# Antibody Fv variants against TraM

The target is the transcriptional regulator TraM: MGYERNDTATDIDLRPIIGLLSNEPEQVVEILTVGAIKKHRTLVDRAERMFQVAHAGDRSDEKEPSDAHLAYLEATIEMHAQMSALTTLLNILGRTPKV

The starting Fv, numbered sequentially along each chain: VH: EVQLVQSGAEVKKPGSSVKVSCKASGYIFFWFGISWVRQAPGQGLEWMGEISLNLGKLYYAQKFQGRVTITADESTSTAYMELSSLRSEDTAVYYCARFDQWIGALFYWGQGTLVTVSS VL: NFMLTQPHSVSESPGKTVTISCTRSSGRLLSESAQWYQQRPGSAPTTVIYRGSNRESGVPDRFSGSIDSSSNSASLTISGLKTEDEADYYCQSSENLFSGLVFGGGTKLTVL

A model of the two together, with the target as the first chain:
Amino acid sequence: MGYERNDTATDIDLRPIIGLLSNEPEQVVEILTVGAIKKHRTLVDRAERMFQVAHAGDRSDEKEPSDAHLAYLEATIEMHAQMSALTTLLNILGRTPKV
Amino acid sequence: EVQLVQSGAEVKKPGSSVKVSCKASGYIFFWFGISWVRQAPGQGLEWMGEISLNLGKLYYAQKFQGRVTITADESTSTAYMELSSLRSEDTAVYYCARFDQWIGALFYWGQGTLVTVSS
Amino acid sequence: NFMLTQPHSVSESPGKTVTISCTRSSGRLLSESAQWYQQRPGSAPTTVIYRGSNRESGVPDRFSGSIDSSSNSASLTISGLKTEDEADYYCQSSENLFSGLVFGGGTKLTVL
């Protein structure tokens, strides 16, 4: 799992995804997994861009959250949430497909 | 349980190349970057570059651009770093380390590979 | 494109407290991009502090990290110094969220 340092780990309910795919051929799961990998990369790129925007320059005004800082946090949350689904797909597939 | 096991020490002549391997185990290789960091005798740590399969990205430090090639073989969970046109100042211990982008740290390090460049 | 500056060496007696600084030359030093590593002679580095102030598992609570925005610096503080703390300490930051790692020059801690 991608959260190796989570001291208060919360189990994520994966049963809806596992159940959805339980009777699907490996080829279908692979197609979905490749798509999820590509989406993950898009979300990572967005999180990187928001990070750079939120932390650009030598601004000293750190007392209140800016819109840019909130956008960075939102992008990062979305990336980590999608990563849980991708991890589940990789576990069901049992291998990492070529992208 | 996470382990990074590197290939053995090498002695090389100036102008040649060296390729160091880093075999990963105990985790899903796809999810984490592998960084390469070197340390010359008595000197500090110097980041060389990183391969991140989950990101589809390959990064090189500007100092090494053009001389270093970083690759990975997902099927064997092994990363490689090749440094060409070796010079005496390339004598160093070369480490691979797993970059945990979720935390921002290099938590797991290989044992290091001493590369000695001498005429 | 920035540098991280650390003192070359620090020393202090057992039982005392030492603070090692790490100053970023340009751009803001952010907690999510500030790490500390310990390296004992003959060994690979190990993580002590990540994301500014979080201790790695197994690291004694006498190790702490902090960020000072006004001086654009990170600090590693070791209280109750023990002879086993004698090591080289490196700070690390990055240019990007997921890459571009930069290490400080390292600080040799001597426990006298």

All structures and binding outcomes here are computed, and none has been measured.

## CDR-H2 and the light-chain loops

Step 1 replaces two leucines: heavy L55I, against TraM V44, and light L97P, against TraM A47, E48 and F51. The pair compromises predicted affinity, so the start remains the incumbent. No reliable structure emerges, but proline may disturb the backbone hydrogen bond to TraM E48.

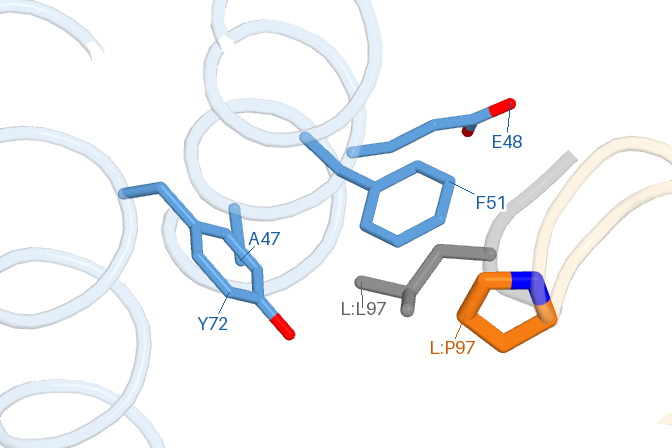
Light L97P (old side chain gray, new orange) with TraM A47, E48, F51 and Y72 (blue). Throughout, dashed lines are the polar contacts of just the one model drawn; the text goes by what most predictions agree on, which may be fewer bonds.

Step 2 combines heavy F30N, N54V and G56S with light L30I. Heavy F30 rests on TraM I37, L90 and T96, heavy N54 and G56 border TraM R41, and light L30 meets TraM F51 and H55. This variant is a weaker predicted binder than the incumbent. Its placement is uncertain, though losing the phenylalanine's hydrophobic surface could contribute.

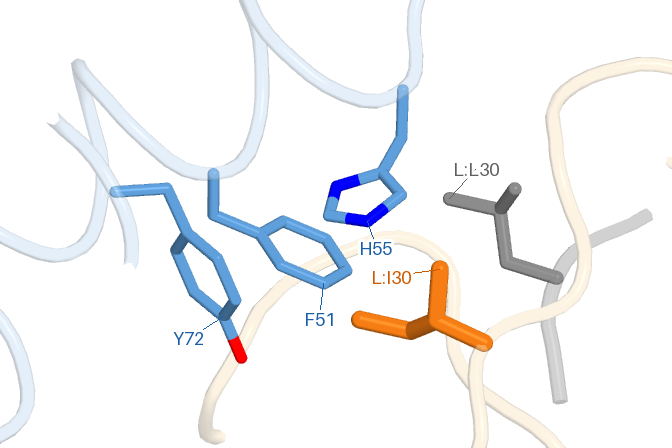
Light L30I with TraM F51, H55 and Y72.

Step 3 revisits the leucines of step 1 through heavy L55H and light L97I, adding heavy R98K, which has no stable TraM contact. Compared with the incumbent, these produce far looser modelled binding. The geometry is unresolved; altered packing or loop support may be responsible.

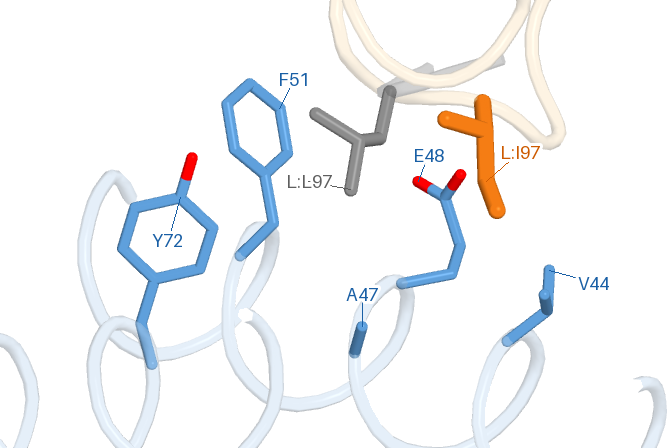
Light L97I, overlaid on the incumbent's pose, with TraM V44, A47, E48, F51 and Y72.

## Around TraM H40 and H55

Step 4 makes heavy N54H beside TraM R41, heavy I103Y and Y108D against TraM R5, and light L30Q against TraM F51 and H55. The predicted result is essentially unaltered binding. Heavy H54 hydrogen-bonds to TraM H40, and light Q30 to the backbone of TraM H55. These gains may offset losses that include the heavy Y108 contacts and heavy K57's salt bridge with TraM D45.

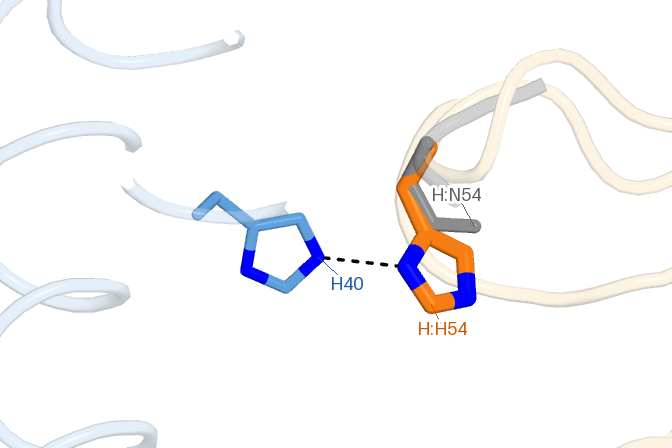
Heavy N54H with TraM H40.

Step 5 pairs light L30F and E32D, both beside TraM F51 and H55, which the glutamate only grazes. Given these, the binder is expected to bind about the same. Light D32 hydrogen-bonds to TraM H55 and Y72, while light F30 trades TraM F51 for A54 and heavy Y108 loses its hydrogen bond, perhaps an even exchange.

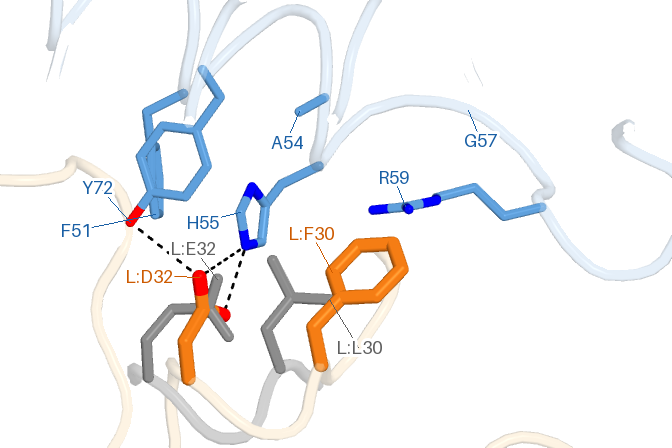
Light L30F and E32D with TraM F51, A54, H55, G57, R59 and Y72.

## TraM's helical face and N-terminal loop

Step 6 makes heavy W31L, L53D and D100Q. The tryptophan covers TraM H40, M83, L86, T87 and L90, the leucine's backbone bonds to TraM R41, and the aspartate has no lasting contact. Introducing them lowers predicted binding. With no dependable structure, the cause stays open.

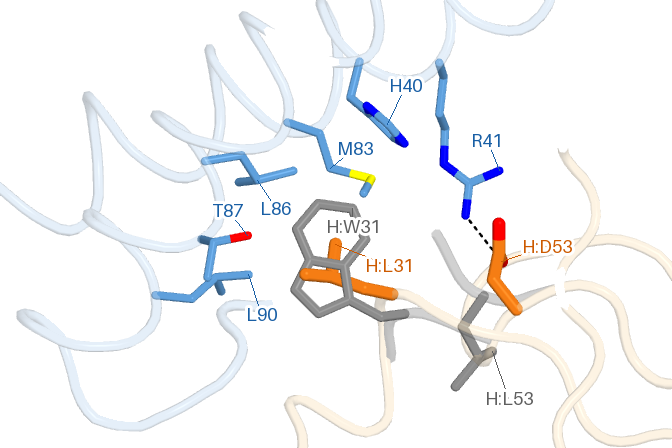
Heavy W31L and L53D with TraM H40, R41, M83, L86, T87 and L90.

Step 7 brings heavy F32R, outside the stable contacts, light R28K, near TraM R59, and light N96D, at a hydrogen bond to TraM Q52. Together they severely compromise predicted affinity. The new contacts are unknown, but aspartate might repel nearby TraM E48.

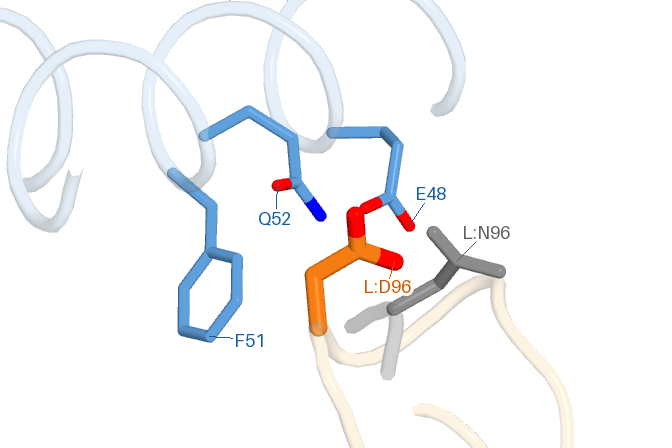
Light N96D, overlaid on the incumbent's pose, with TraM E48, F51 and Q52.

Step 8 combines heavy G56R near TraM R41, heavy Y108N at TraM R5, light L30Y at TraM F51 and H55, and light F98L at TraM V44 and M79. The variant is a weaker modelled binder than the incumbent. It cannot be placed reliably, though leucine may fill the phenylalanine's hydrophobic site less well.

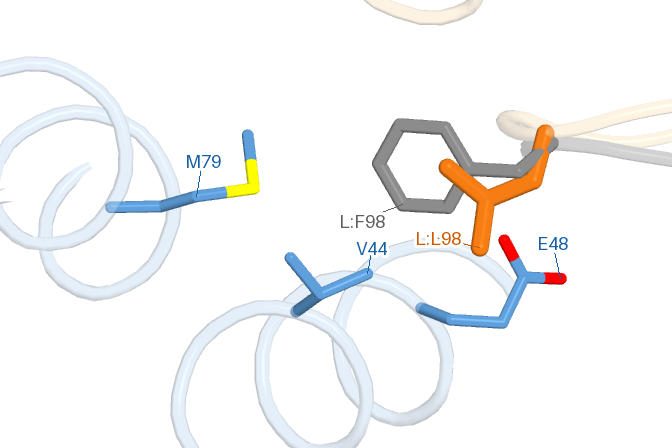
Light F98L with TraM V44, E48 and M79.

Step 9 makes heavy L55W, W102Q, I103G and Y108D. The leucine touches TraM V44, the tryptophan TraM H40, H80 and M83, and the other two TraM R5. Against the incumbent, they produce looser predicted binding and no clear arrangement. Stripping large side chains from CDR-H3 plausibly costs packing.

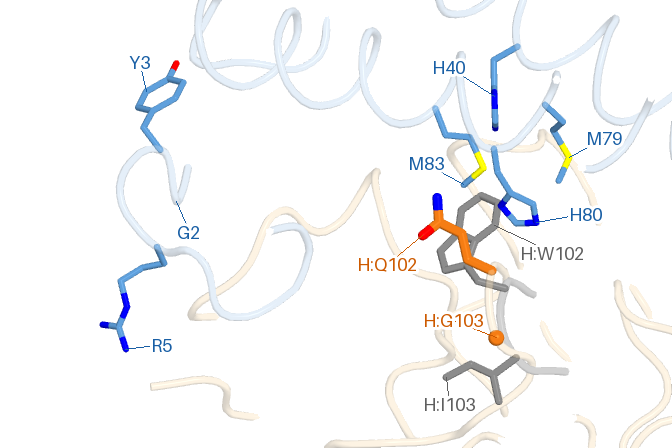
Heavy W102Q and I103G with TraM G2, Y3, R5, H40, M79, H80 and M83.

Step 10 joins heavy G56W near TraM R41, heavy F107Y at TraM R5, and light L97N at TraM A47, E48 and F51. What they produce is far weaker computed binding. The structure is uncertain, but polar asparagine may suit the leucine's site poorly.

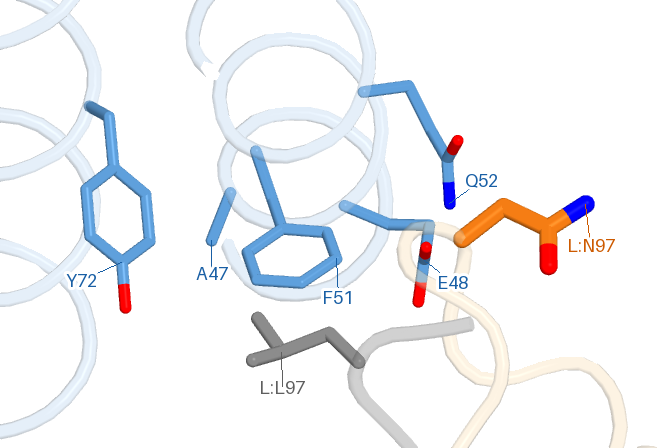
Light L97N, overlaid on the incumbent's pose, with TraM A47, E48, F51, Q52 and Y72.

Step 11 makes heavy L53Q at TraM R41, heavy L55Y at TraM V44, and light E32W near TraM F51, H55 and Y72. With these, the binder is expected to bind worse. No trustworthy geometry results, though the larger rings could crowd the interface.

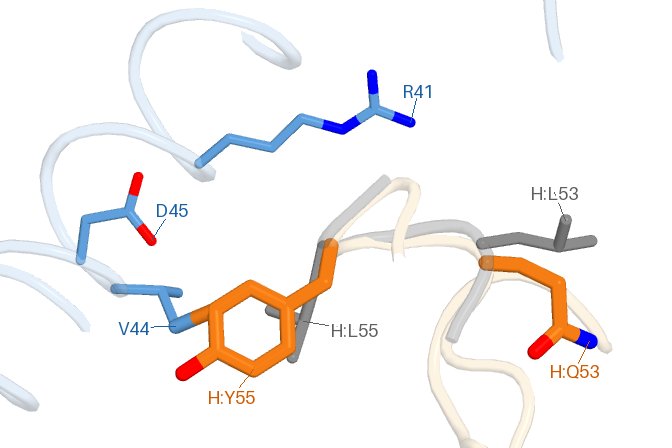
Heavy L55Y and L53Q with TraM R41, V44 and D45.

Step 12 combines heavy W31L, on the patch around TraM M83, with heavy I103K and light E56P. The isoleucine lies against TraM R5, with which the glutamate forms a salt bridge. Introducing them greatly raises predicted binding, and this variant becomes the incumbent. The binder shifts: heavy L31 retains TraM M83, L86, T87 and L90, heavy K103 meets TraM D7, heavy F107 leaves TraM R5, and CDR-L1 gains contacts with TraM A54, H55 and Y72. Reseating may explain the gain, but no replacement can be credited alone.

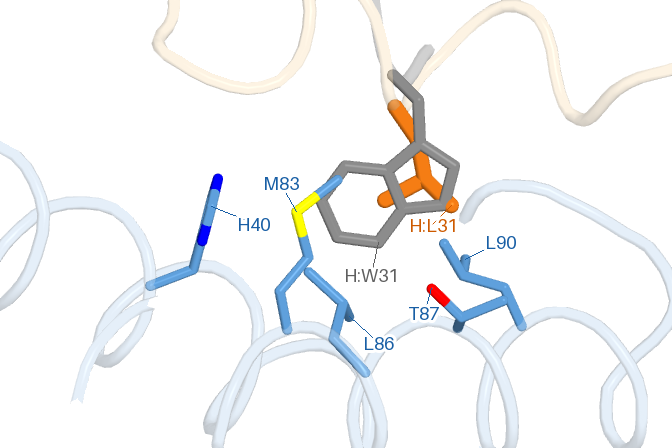
Heavy W31L with TraM H40, M83, L86, T87 and L90.

## Around TraM M83 and F51

Step 13 makes heavy N54L, K103I and F107D with light S33L. In the incumbent, the asparagine hydrogen-bonds to TraM H40 and R41, the lysine touches TraM D7, the phenylalanine lacks a steady partner, and the serine meets TraM F51 and H55. The set boosts predicted affinity and is carried forward. The binder shifts again, with heavy L54 against TraM H40 and M83 and light L33 against TraM F51. Better hydrophobic burial may account for this, since the restored heavy I103 and new D107 contribute little contact.

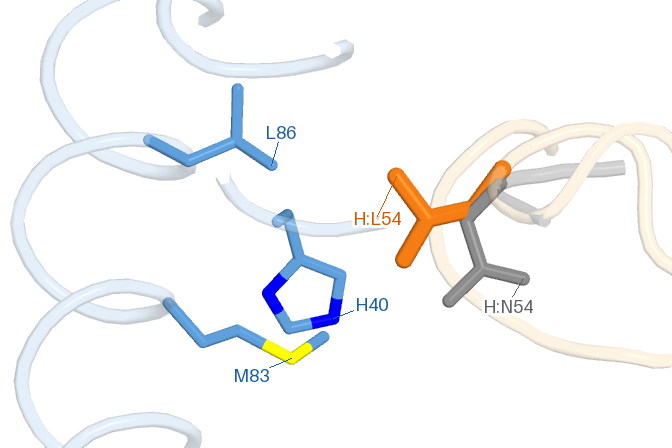
Heavy N54L with TraM H40, M83 and L86.

Step 14 pairs heavy G56W and Q101V. The glycine skims TraM R41, while the glutamine hydrogen-bonds to TraM H40 and touches M83. The variant is predicted to bind much like the incumbent, which stays. Both new side chains only brush TraM, and the contacts do not explain why losing the hydrogen bond costs so little.

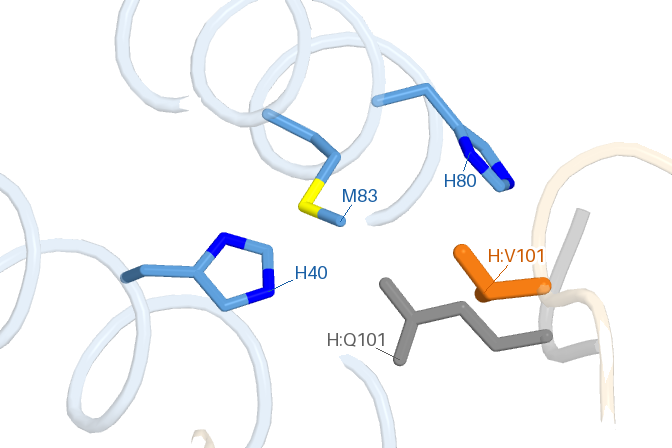
Heavy Q101V with TraM H40, H80 and M83.

Step 15 pairs heavy G56D, near TraM R41, with light N96G, whose asparagine touches TraM E48 and hydrogen-bonds to Q52. Compared with the incumbent, they produce tighter predicted binding and are kept. Neither new residue makes much contact, but light F98 regains its backbone bond to TraM E48 and light R28 bonds to the backbone of TraM H55, while contacts with TraM A47 and Y72 are lost. Glycine may let CDR-L3 settle, and aspartate may complement the charge of TraM R41.

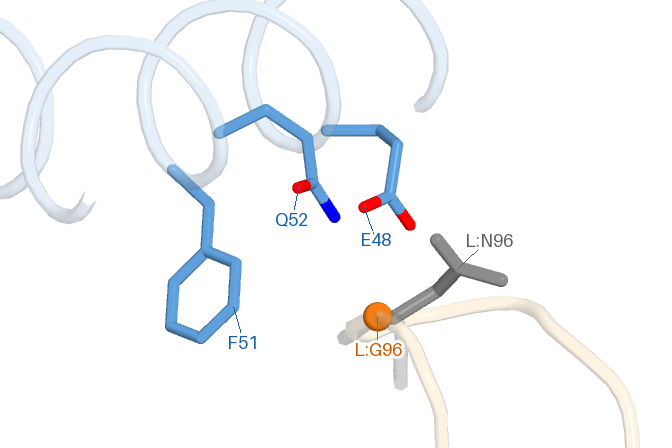
Light N96G with TraM E48, F51 and Q52.

## The whole interface

The best design comes from step 15 and is predicted to bind far better than the start. It carries heavy W31L, N54L, G56D and F107D with light S33L, E56P and N96G.

Its sequence: VH: EVQLVQSGAEVKKPGSSVKVSCKASGYIFFLFGISWVRQAPGQGLEWMGEISLLLDKLYYAQKFQGRVTITADESTSTAYMELSSLRSEDTAVYYCARFDQWIGALDYWGQGTLVTVSS VL: NFMLTQPHSVSESPGKTVTISCTRSSGRLLSELAQWYQQRPGSAPTTVIYRGSNRPSGVPDRFSGSIDSSSNSASLTISGLKTEDEADYYCQSSEGLFSGLVFGGGTKLTVL

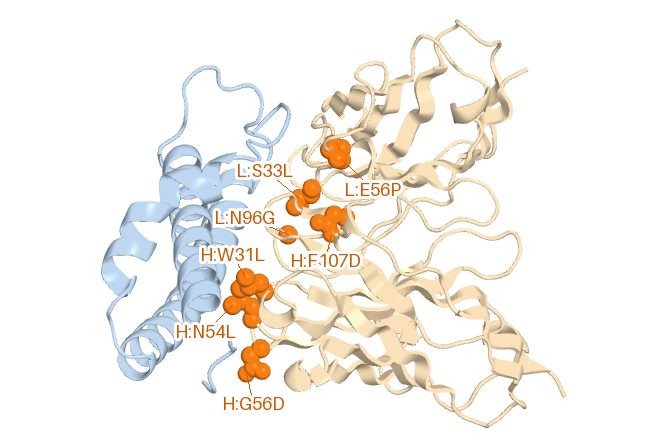
The final complex, with TraM pale blue, the binder pale orange and side chains that differ from the start as orange spheres.

The predictions favor hydrophobic side chains along TraM's helices. Heavy F30 covers TraM I37, heavy L31 and L54 surround TraM M83, and heavy W102 meets TraM H80. Heavy L55 and light F98 share TraM V44, while light L30, L33 and L97 gather around TraM F51. Hydrogen bonds from the binder's backbone to TraM R41, E48 and Q52 accompany this packing, whereas contacts with TraM R5 appear dispensable.

The predictions argue against replacing heavy L55 or light L97, or removing the aromatic rings of heavy F30, heavy W102 or light F98. Every variant that does so fares worse, although each carries other replacements that may share the blame.